Scientist: The target is adenine phosphoribosyltransferase from Actinomycetes, a purine salvage enzyme. Its sequence is MPDTPVADLVASLLLTVPDFPEPGILFRDLTPVLADGPALRAVVDDLVAAGGPVDAVAGVEARGFLLAAAAAYASGVGTLAVRKAGKLPGEVLRESYDLEYGQAAIELHPGQLPAGSRVLLLDDVLATGGTLEAAARLLERAGYEVAGIGVVLEIAGLGGRARLAGRDVHAIIAL

The starting binder, a helical miniprotein of 63 residues, is MSEERIKELFEQFKAELKAKGNEGLSLEINFILFREFLSENSDQDDFSYSELFIIGRFVKQLQ

Predicted complex (target, then binder):
């Protein structure tokens, strides 16, 4: 059995295709990491450990839901869905935010947990950080404490970590 | 997503880059940013290889 740190395991399974779709691009896809059971477990365990004890795990639509559900299950807690605006019926909290190039909004159902509940916020990739910043604000407006933010892959040159300054941000690998 | 829809969103993306003074970004950065833009302006978070080729062709135009 190889004794590989979770970062090395992710790197070994990450699909990379040089010069795709154009020369000068190194395409990266996390699908094989998520499809490999031992790797998914190692990833989820690492994200949960970095976040510490929490009352729920929140995920941002859509691939953040996969990680959040797995992490919530592993932790014996529930999951909270942060969805694109307009997808939740009924009473919602909404947070609008500037994308690097445009605007978007996200929503959640308030009142699912007591005020003061600790929430770990997960997504697969940290790029510009706009969505994760908005999700963290939305969770706080819902009365929760955001215990930390976890991602599998950080793209360091896009300023996402700086946008999330003041929050505990963990990335399994940074590129 | 159809090529026509990708093109429509690409025109919006270009306008945003210009409005924010972010012309001249590298091909790889523009590819990442445009994929993020497409995901955030649609219900689609993953793209097929054929869609990625189309995305790449549009992003190449920024060079």
């Amino acid at each position: 059995m190889p004794d590989t740190p979770v970062a090395d395991l992710v790197a070994s399974l990450l699909l990379t295709v040089p010069d795709f779709p154009e020369p000068g691009i190194l395409f990266r896809d996390l699908t094989p990491v998520l499809a490999d059971g031992p790797a998914l477990r190692a990833v989820v365990d690492d994200l949960v450990a970095a976040g510490g004890p929490v009352d729920a795990v929140a995920g941002v639509e859509a691939r953040g839901f996969l990680l959040a559900a797995a992490a919530a299950y592993a932790s014996g807690v529930g999951t909270l869905a942060v969805r694109k605006a307009g997808k939740l019926p009924g009473e919602v909290l909404r947070e609008s935010y500037d994308l690097e190039y445009g605007q978007a909004a996200i929503e959640l159902h308030p009142g699912q947990l007591p005020a003061g509940s600790r929430v770990l916020l997960l997504d697969d990739v940290l790029a510009t950080g706009g969505t994760l910043e908005a999700a963290a604000r939305l969770l706080e407006r819902a009365g929760y404490e955001v215990a930390g933010i976890g991602v599998v892959l950080e793209i360091a040159g896009l300023g996402g970590r700086a946008r999330l300054a003041g929050r505990d941000v963990h990335a399994i690998i940074a590129l | 997503m159809s090529e026509e829809r990708i093109k429509e969103l690409f025109e919006q993306f270009k306008a945003e880059l210009k409005a924010k003074g972010n012309e001249g970004l590298s091909l790889e950065i523009n590819f990442i940013l445009f994929r993020e833009f497409l995901s955030e302006n649609s219900d689609q978070d993953d793209f097929s290889y054929s869609e990625l080729f189309i995305i790449g062709r549009f992003v190449k135009q920024l060079q």

Where does it sit?

Colleague: Across a site made largely of loops and strands. Binder helix 1 meets target E100 and Y101, helix 2 reaches I25, L158 and K84, and helix 3 covers F20 and P21. Every structure and binding outcome here is computed, not measured.

Scientist: The first variant pairs E28V in helix 2 with G56H in helix 3. Binder E28 forms a salt bridge with target R28, and G56 grazes target P21 and E22. Is predicted binding up, down, or flat?

Colleague: Down, so the start remains the incumbent, our best design so far. No reliable pose emerges. Losing the salt bridge or crowding the target loop could each be responsible.

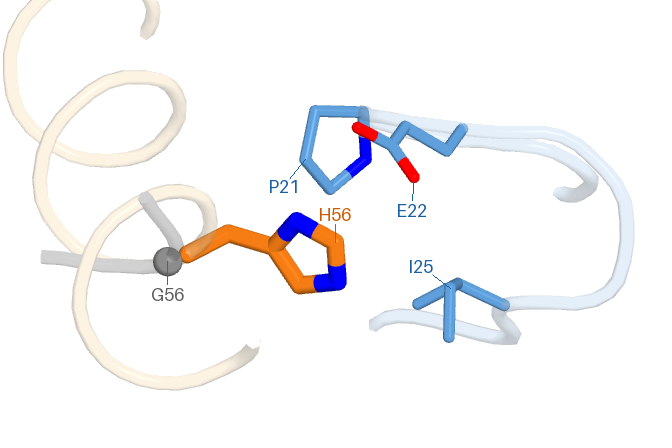
G56H beside target P21, E22 and I25, with the old side chain gray, the new one orange and target residues blue. In every panel, a dashed line is a polar contact in that particular model; some don't hold up in repeat predictions, and the text doesn't count them.

Scientist: Next come R35K and E40K in helix 2. R35 brushes target F27, and E40 rests on target L99. Is this variant predicted to be stronger than the incumbent, or weaker?

Colleague: Neither; it is predicted to bind about equally, and the incumbent stays. Its placement is uncertain, so contacts cannot explain why the charge reversal seems tolerated.

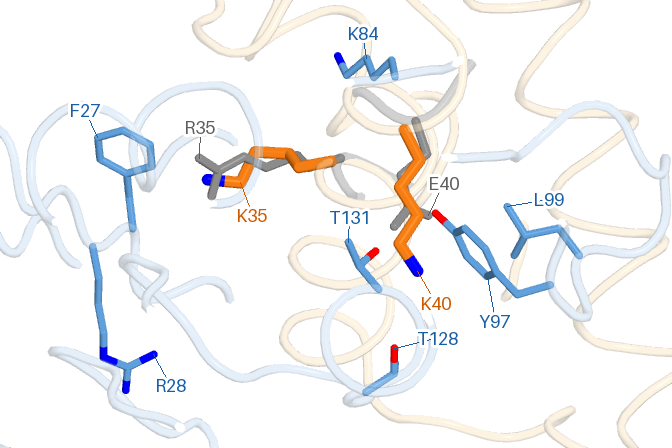
E40K and R35K with target residues including F27, K84 and L99.

Scientist: E16 in helix 1 lies against target Y101, and E40 against target L99. Would E16Q with E40L likely compromise the binder's hold?

Colleague: Unlikely; the hold is predicted to tighten, and this becomes the incumbent. Q16 keeps target Y101, while L40 meets Y101 and A104. Binder K20 gains a salt bridge to target D98, and binder N22 a hydrogen bond to the target's E100 backbone, though hydrogen bonds to target T128 and A62 disappear. Leucine may suit this nonpolar patch better than glutamate, but neither mutation is isolated here.

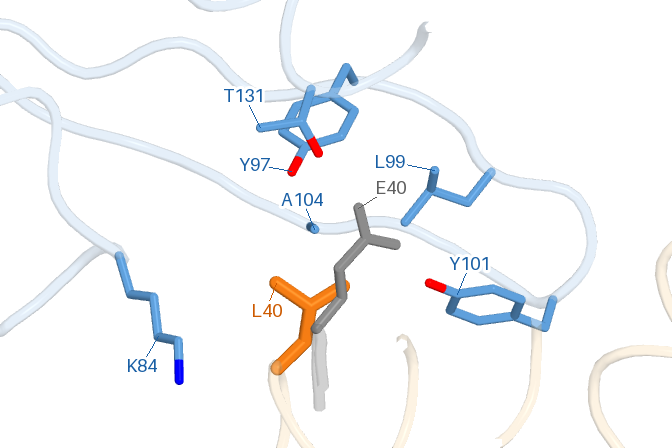
E40L among target residues including L99, Y101 and A104.

Scientist: L40S then replaces that leucine touching target Y101 and A104. Up, down, or flat for predicted binding?

Colleague: Down, so L40 stays. Serine contacts target L99, the bonds to T128 and A62 return, and those to D98 and E100 vanish. Since glutamate and serine give similar arrangements, leucine plausibly helps seat the binder against the target's Y101 loop.

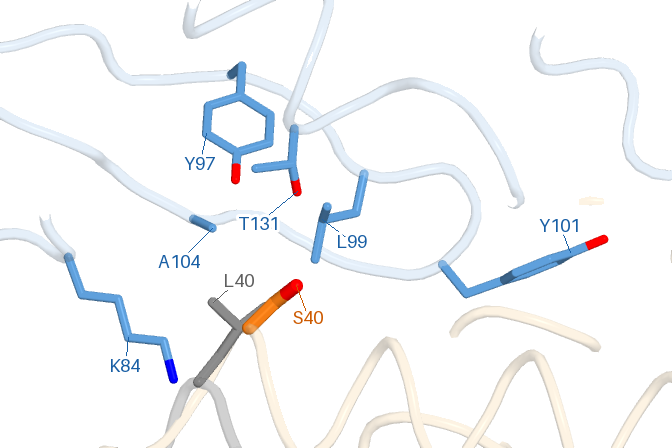
L40S with target L99, Y101, A104 and their neighbors.

Scientist: F31 in helix 2 nestles against target P21, I25 and F27, while G56 skims P21 and E22. Does F31M with G56W make a stronger or weaker predicted binder?

Colleague: A far weaker one, with no dependable pose. Methionine may fill the hydrophobic patch poorly, tryptophan may not fit where glycine sits, or both.

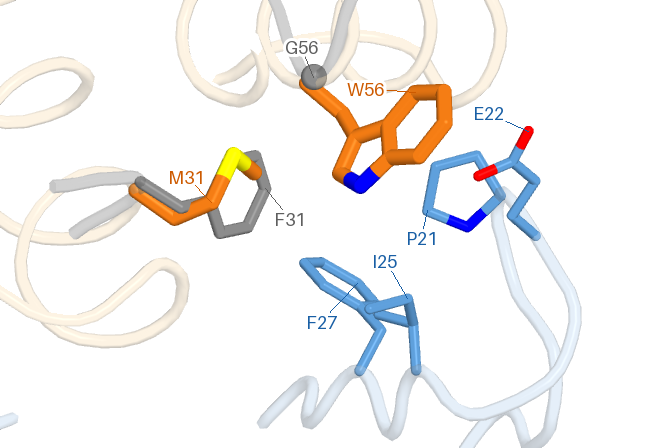
G56W and F31M near target P21, E22, I25 and F27.

Scientist: In helix 2, I32 touches target I155 and L158, and F37 touches target Y101. Would I32V with F37Y likely compromise the hold?

Colleague: Unlikely; the predicted hold stays about the same, and neither is carried forward. V32 keeps target L158 but loses I155, and Y37 still meets Y101. Both mutations preserve the side chain's general character, which may explain the tolerance.

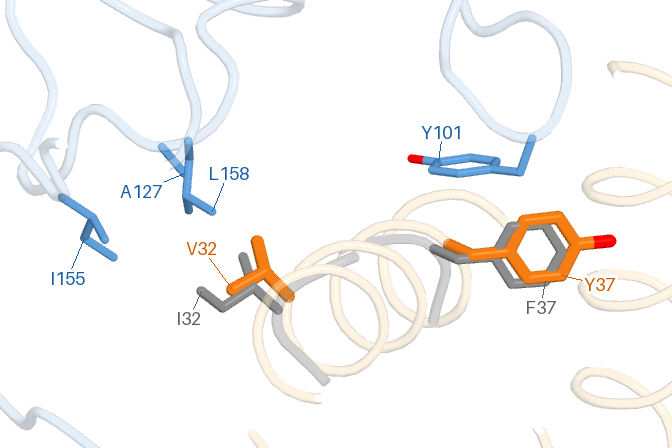
I32V and F37Y with target Y101, A127, I155 and L158.

Scientist: Now take F37I and F53V. F37 leans on target Y101, and F53, in helix 3, on target F20. Is predicted binding up, down, or flat?

Colleague: Down. Both replacements keep those partners, and I37 adds target G102, but binder K20 loses its salt bridge to D98. Branched aliphatic side chains may cover the target's rings less well than phenylalanine, although the blame cannot be divided.

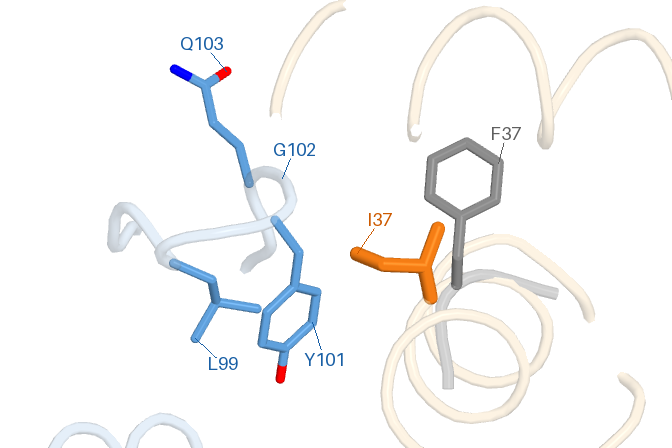
F37I beside target L99, Y101, G102 and Q103.

Scientist: N22, in the loop after helix 1, hydrogen-bonds to the target's E100 backbone, and G56 lightly touches target P21 and E22. Which describes the prediction for N22R with G56Y: stronger or weaker?

Colleague: Far weaker, without a trustworthy pose. Each variant with a bulky residue at binder position 56 fares worse, suggesting limited room, but each also carries another mutation that could be responsible.

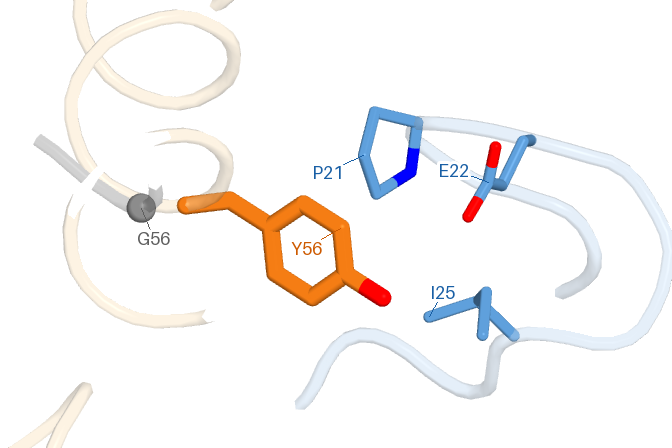
G56Y next to target P21, E22 and I25.

Scientist: Binder Q16 sits against target Y101. Would Q16G likely compromise the hold?

Colleague: Unlikely; the modelled hold tightens, making this the incumbent. G16 only grazes target E100 and Y101, and binder K20 gains contact with Y101 as L40 loses it. Glycine usually costs helix stability, but removing the side chain may give the target loop room to settle.

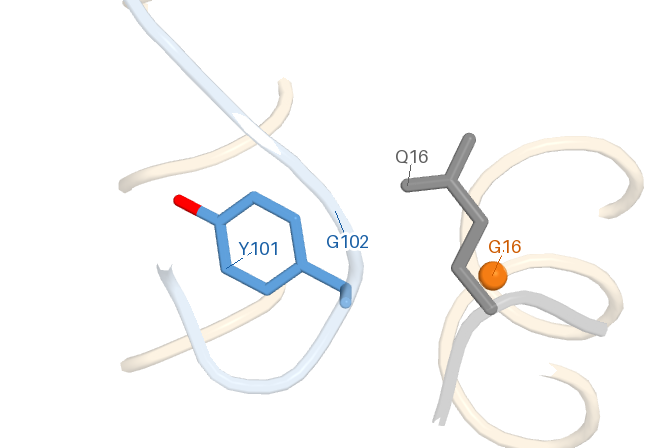
Q16G beside target Y101 and G102.

Scientist: N22D changes the asparagine bonded to the target's E100 backbone. Predicted binding: up, down, or flat?

Colleague: Down. D22 still touches E100, but the hydrogen bond is gone. Aspartate lacks the amide that can donate to a backbone carbonyl and brings negative charge near a glutamate, so either effect could hurt.

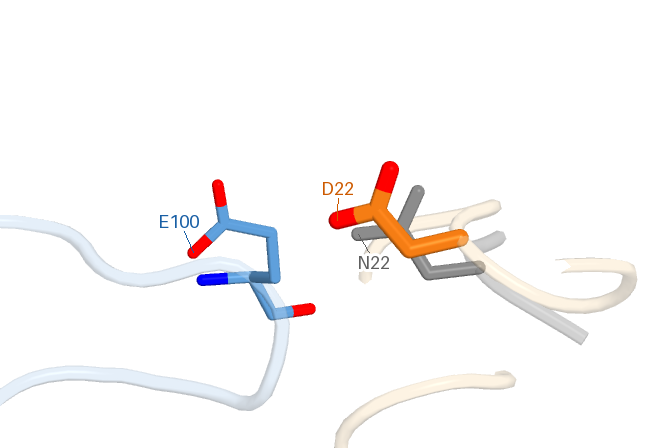
N22D next to target E100.

Scientist: L17 in helix 1 presses on target E100 and Y101. Is L17K expected to bind more strongly than the incumbent, or more weakly?

Colleague: More weakly. K17 keeps Y101 but loses E100, forming no salt bridge despite the opposite charges. This position seems to favor nonpolar packing over a charged tip.

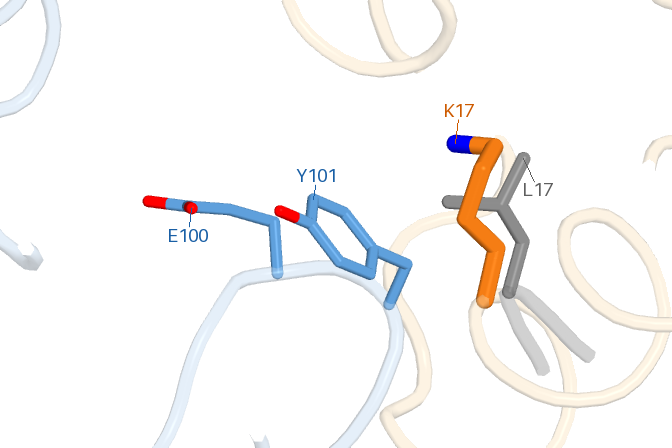
L17K beside target E100 and Y101.

Scientist: K20 in helix 1 pairs with target D98 and contacts E100, Y101 and G102. E36 in helix 2 packs against and hydrogen-bonds to target Y101, near the like-charged E100. Would K20R with E36D likely compromise the hold?

Colleague: Yes, the prediction is a looser hold. R20 keeps the salt bridge but loses E100. D36 keeps the hydrogen bond and escapes the like charge, yet no longer packs against Y101. Lost packing at either position may outweigh the electrostatic relief.

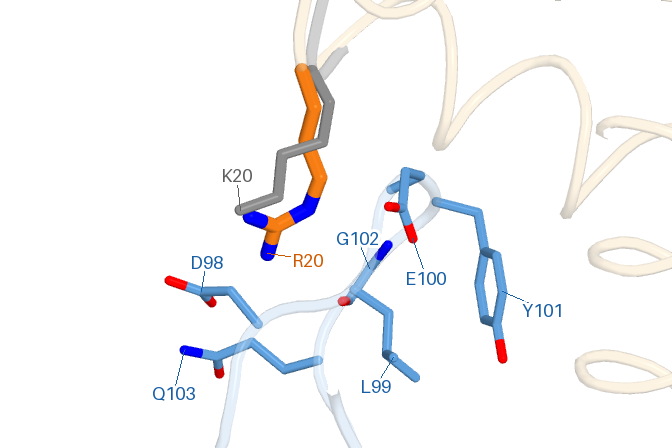
K20R along the target stretch from D98 to Q103.

Scientist: F37T alone replaces the binder ring resting on target Y101. Is computed binding up, down, or flat?

Colleague: Far down. T37 still touches Y101, so the contacts alone do not explain the size of the drop. With tyrosine tolerated and the isoleucine variant worse, a broad aromatic surface is probably what matters.

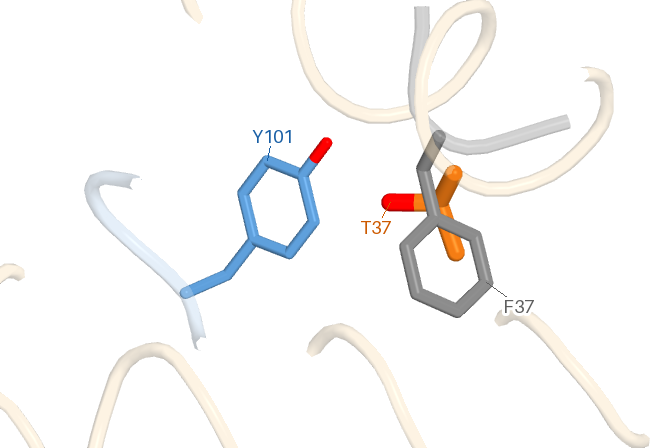
F37T against target Y101.

Scientist: G16 just reaches target E100 and Y101, while K60 in helix 3 lies against target E22 in a salt bridge. Is G16W with K60H predicted to be stronger or weaker?

Colleague: Far weaker, and its pose is unresolved. Tryptophan could crowd the target's Y101 loop, and the mostly neutral histidine would probably forfeit the salt bridge. Their effects cannot be separated.

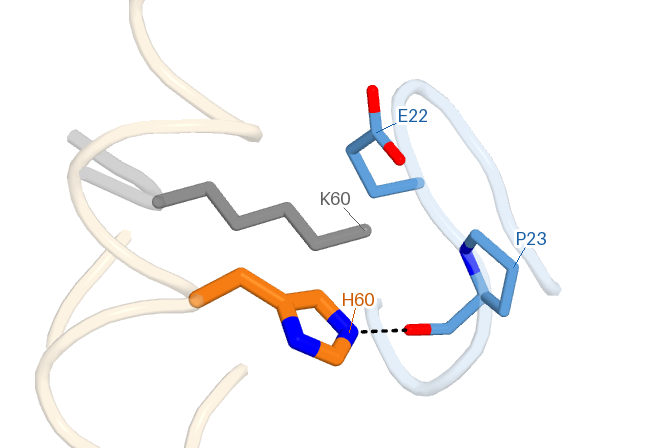
K60H near target E22 and P23.

Scientist: In the incumbent, E28 only brushes target G24, I25, L26 and R28, and R57 in helix 3 skims target E22. Would E28S with R57N likely compromise the hold?

Colleague: Unlikely; the predicted hold is about the same, so the incumbent stays. S28 hydrogen-bonds to the target's G24 backbone, and N57 remains marginal at E22. The new bond may simply repay the cost of displacing water.

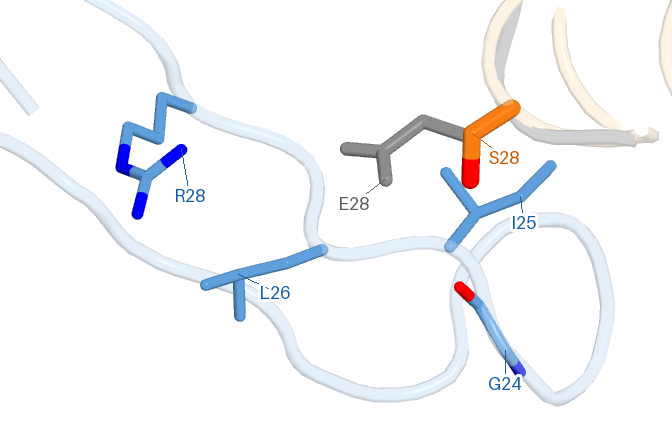
E28S with target G24, I25, L26 and R28.

Scientist: L27 in helix 2 contacts target I25, and F31 covers target P21, I25 and F27. Up, down, or flat: predicted binding after L27F with F31L?

Colleague: Down. The binder's new F27 reaches target P21, E22 and I25, but L31 retains only P21. Moving the ring one helical turn apparently fails to replace its coverage at position 31.

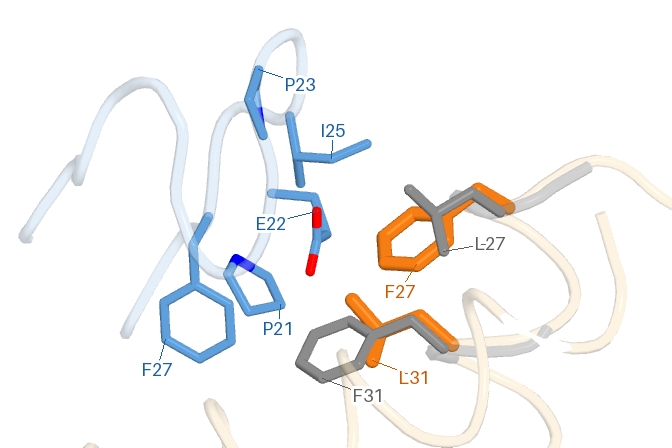
L27F and F31L with target residues including P21, I25 and F27.

Scientist: Consider E28Q with I29L in helix 2. E28 has glancing contacts with target G24, I25, L26 and R28, and I29 rests on target L158. Is the prediction stronger or weaker?

Colleague: Stronger, and both are kept. Q28 packs against target L26 and hydrogen-bonds to its backbone, while L29 keeps L158. Binder L27 also gains target G24, and binder E36 gains L99. A neutral amide may suit that backbone better than a carboxylate, though leucine could contribute too.

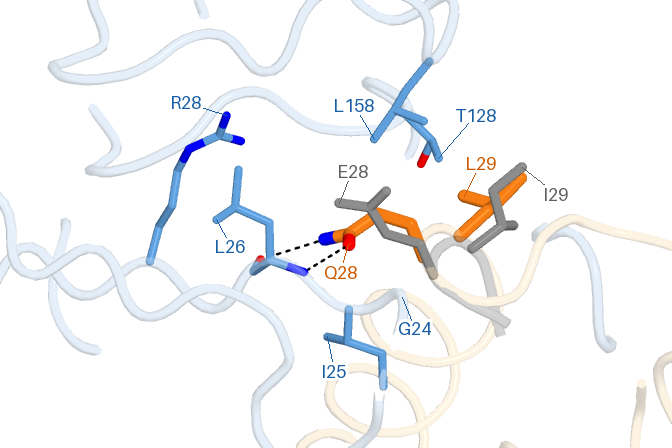
E28Q and I29L with target residues including G24, L26 and L158.

Scientist: Which design is best overall?

Colleague: That last variant, whose sequence is MSEERIKELFEQFKAGLKAKGNEGLSLQLNFILFREFLSLNSDQDDFSYSELFIIGRFVKQLQ

It differs from the start by E16G, E28Q, I29L and E40L, and is predicted to bind far better, with a confidently modelled interface.

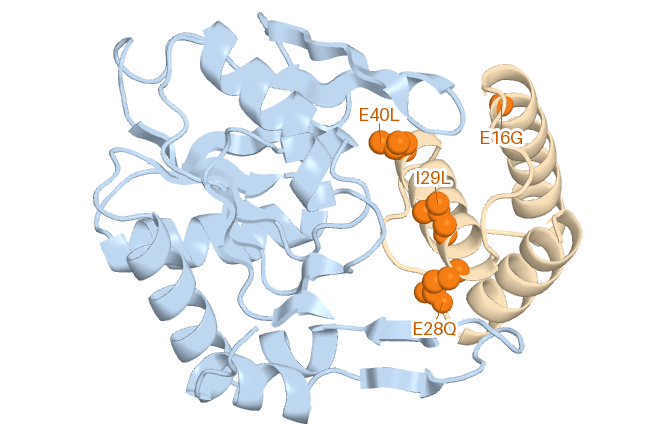
The whole final complex, target pale blue and binder pale orange, with side chains that differ from the start as orange spheres.

Scientist: What does this target want from a binder?

Colleague: The predictions favor surrounding target Y101 with nonpolar side chains: binder F13, L17, L33 and especially an aromatic ring at 37. Glycine beats glutamine at 16, and leucine beats serine at 40. Binder K20, N22 and E36 secure that region through a salt bridge and hydrogen bonds.

On the target patch of F20, P21, I25 and F27, the favored design places binder F31, Y49, L52 and F53. Nearby, binder Q28 bonds to the target backbone and L29 covers target L158. Binder D43, D45 and D46 pair with target K87, K84 and R63, although no variant tests them.

The predictions argue against threonine at binder position 37, lysine at 17 and aspartate at 22. Less certainly, because those mutations come in pairs, they discourage bulk at 16 or 56 and losing the ring at 31.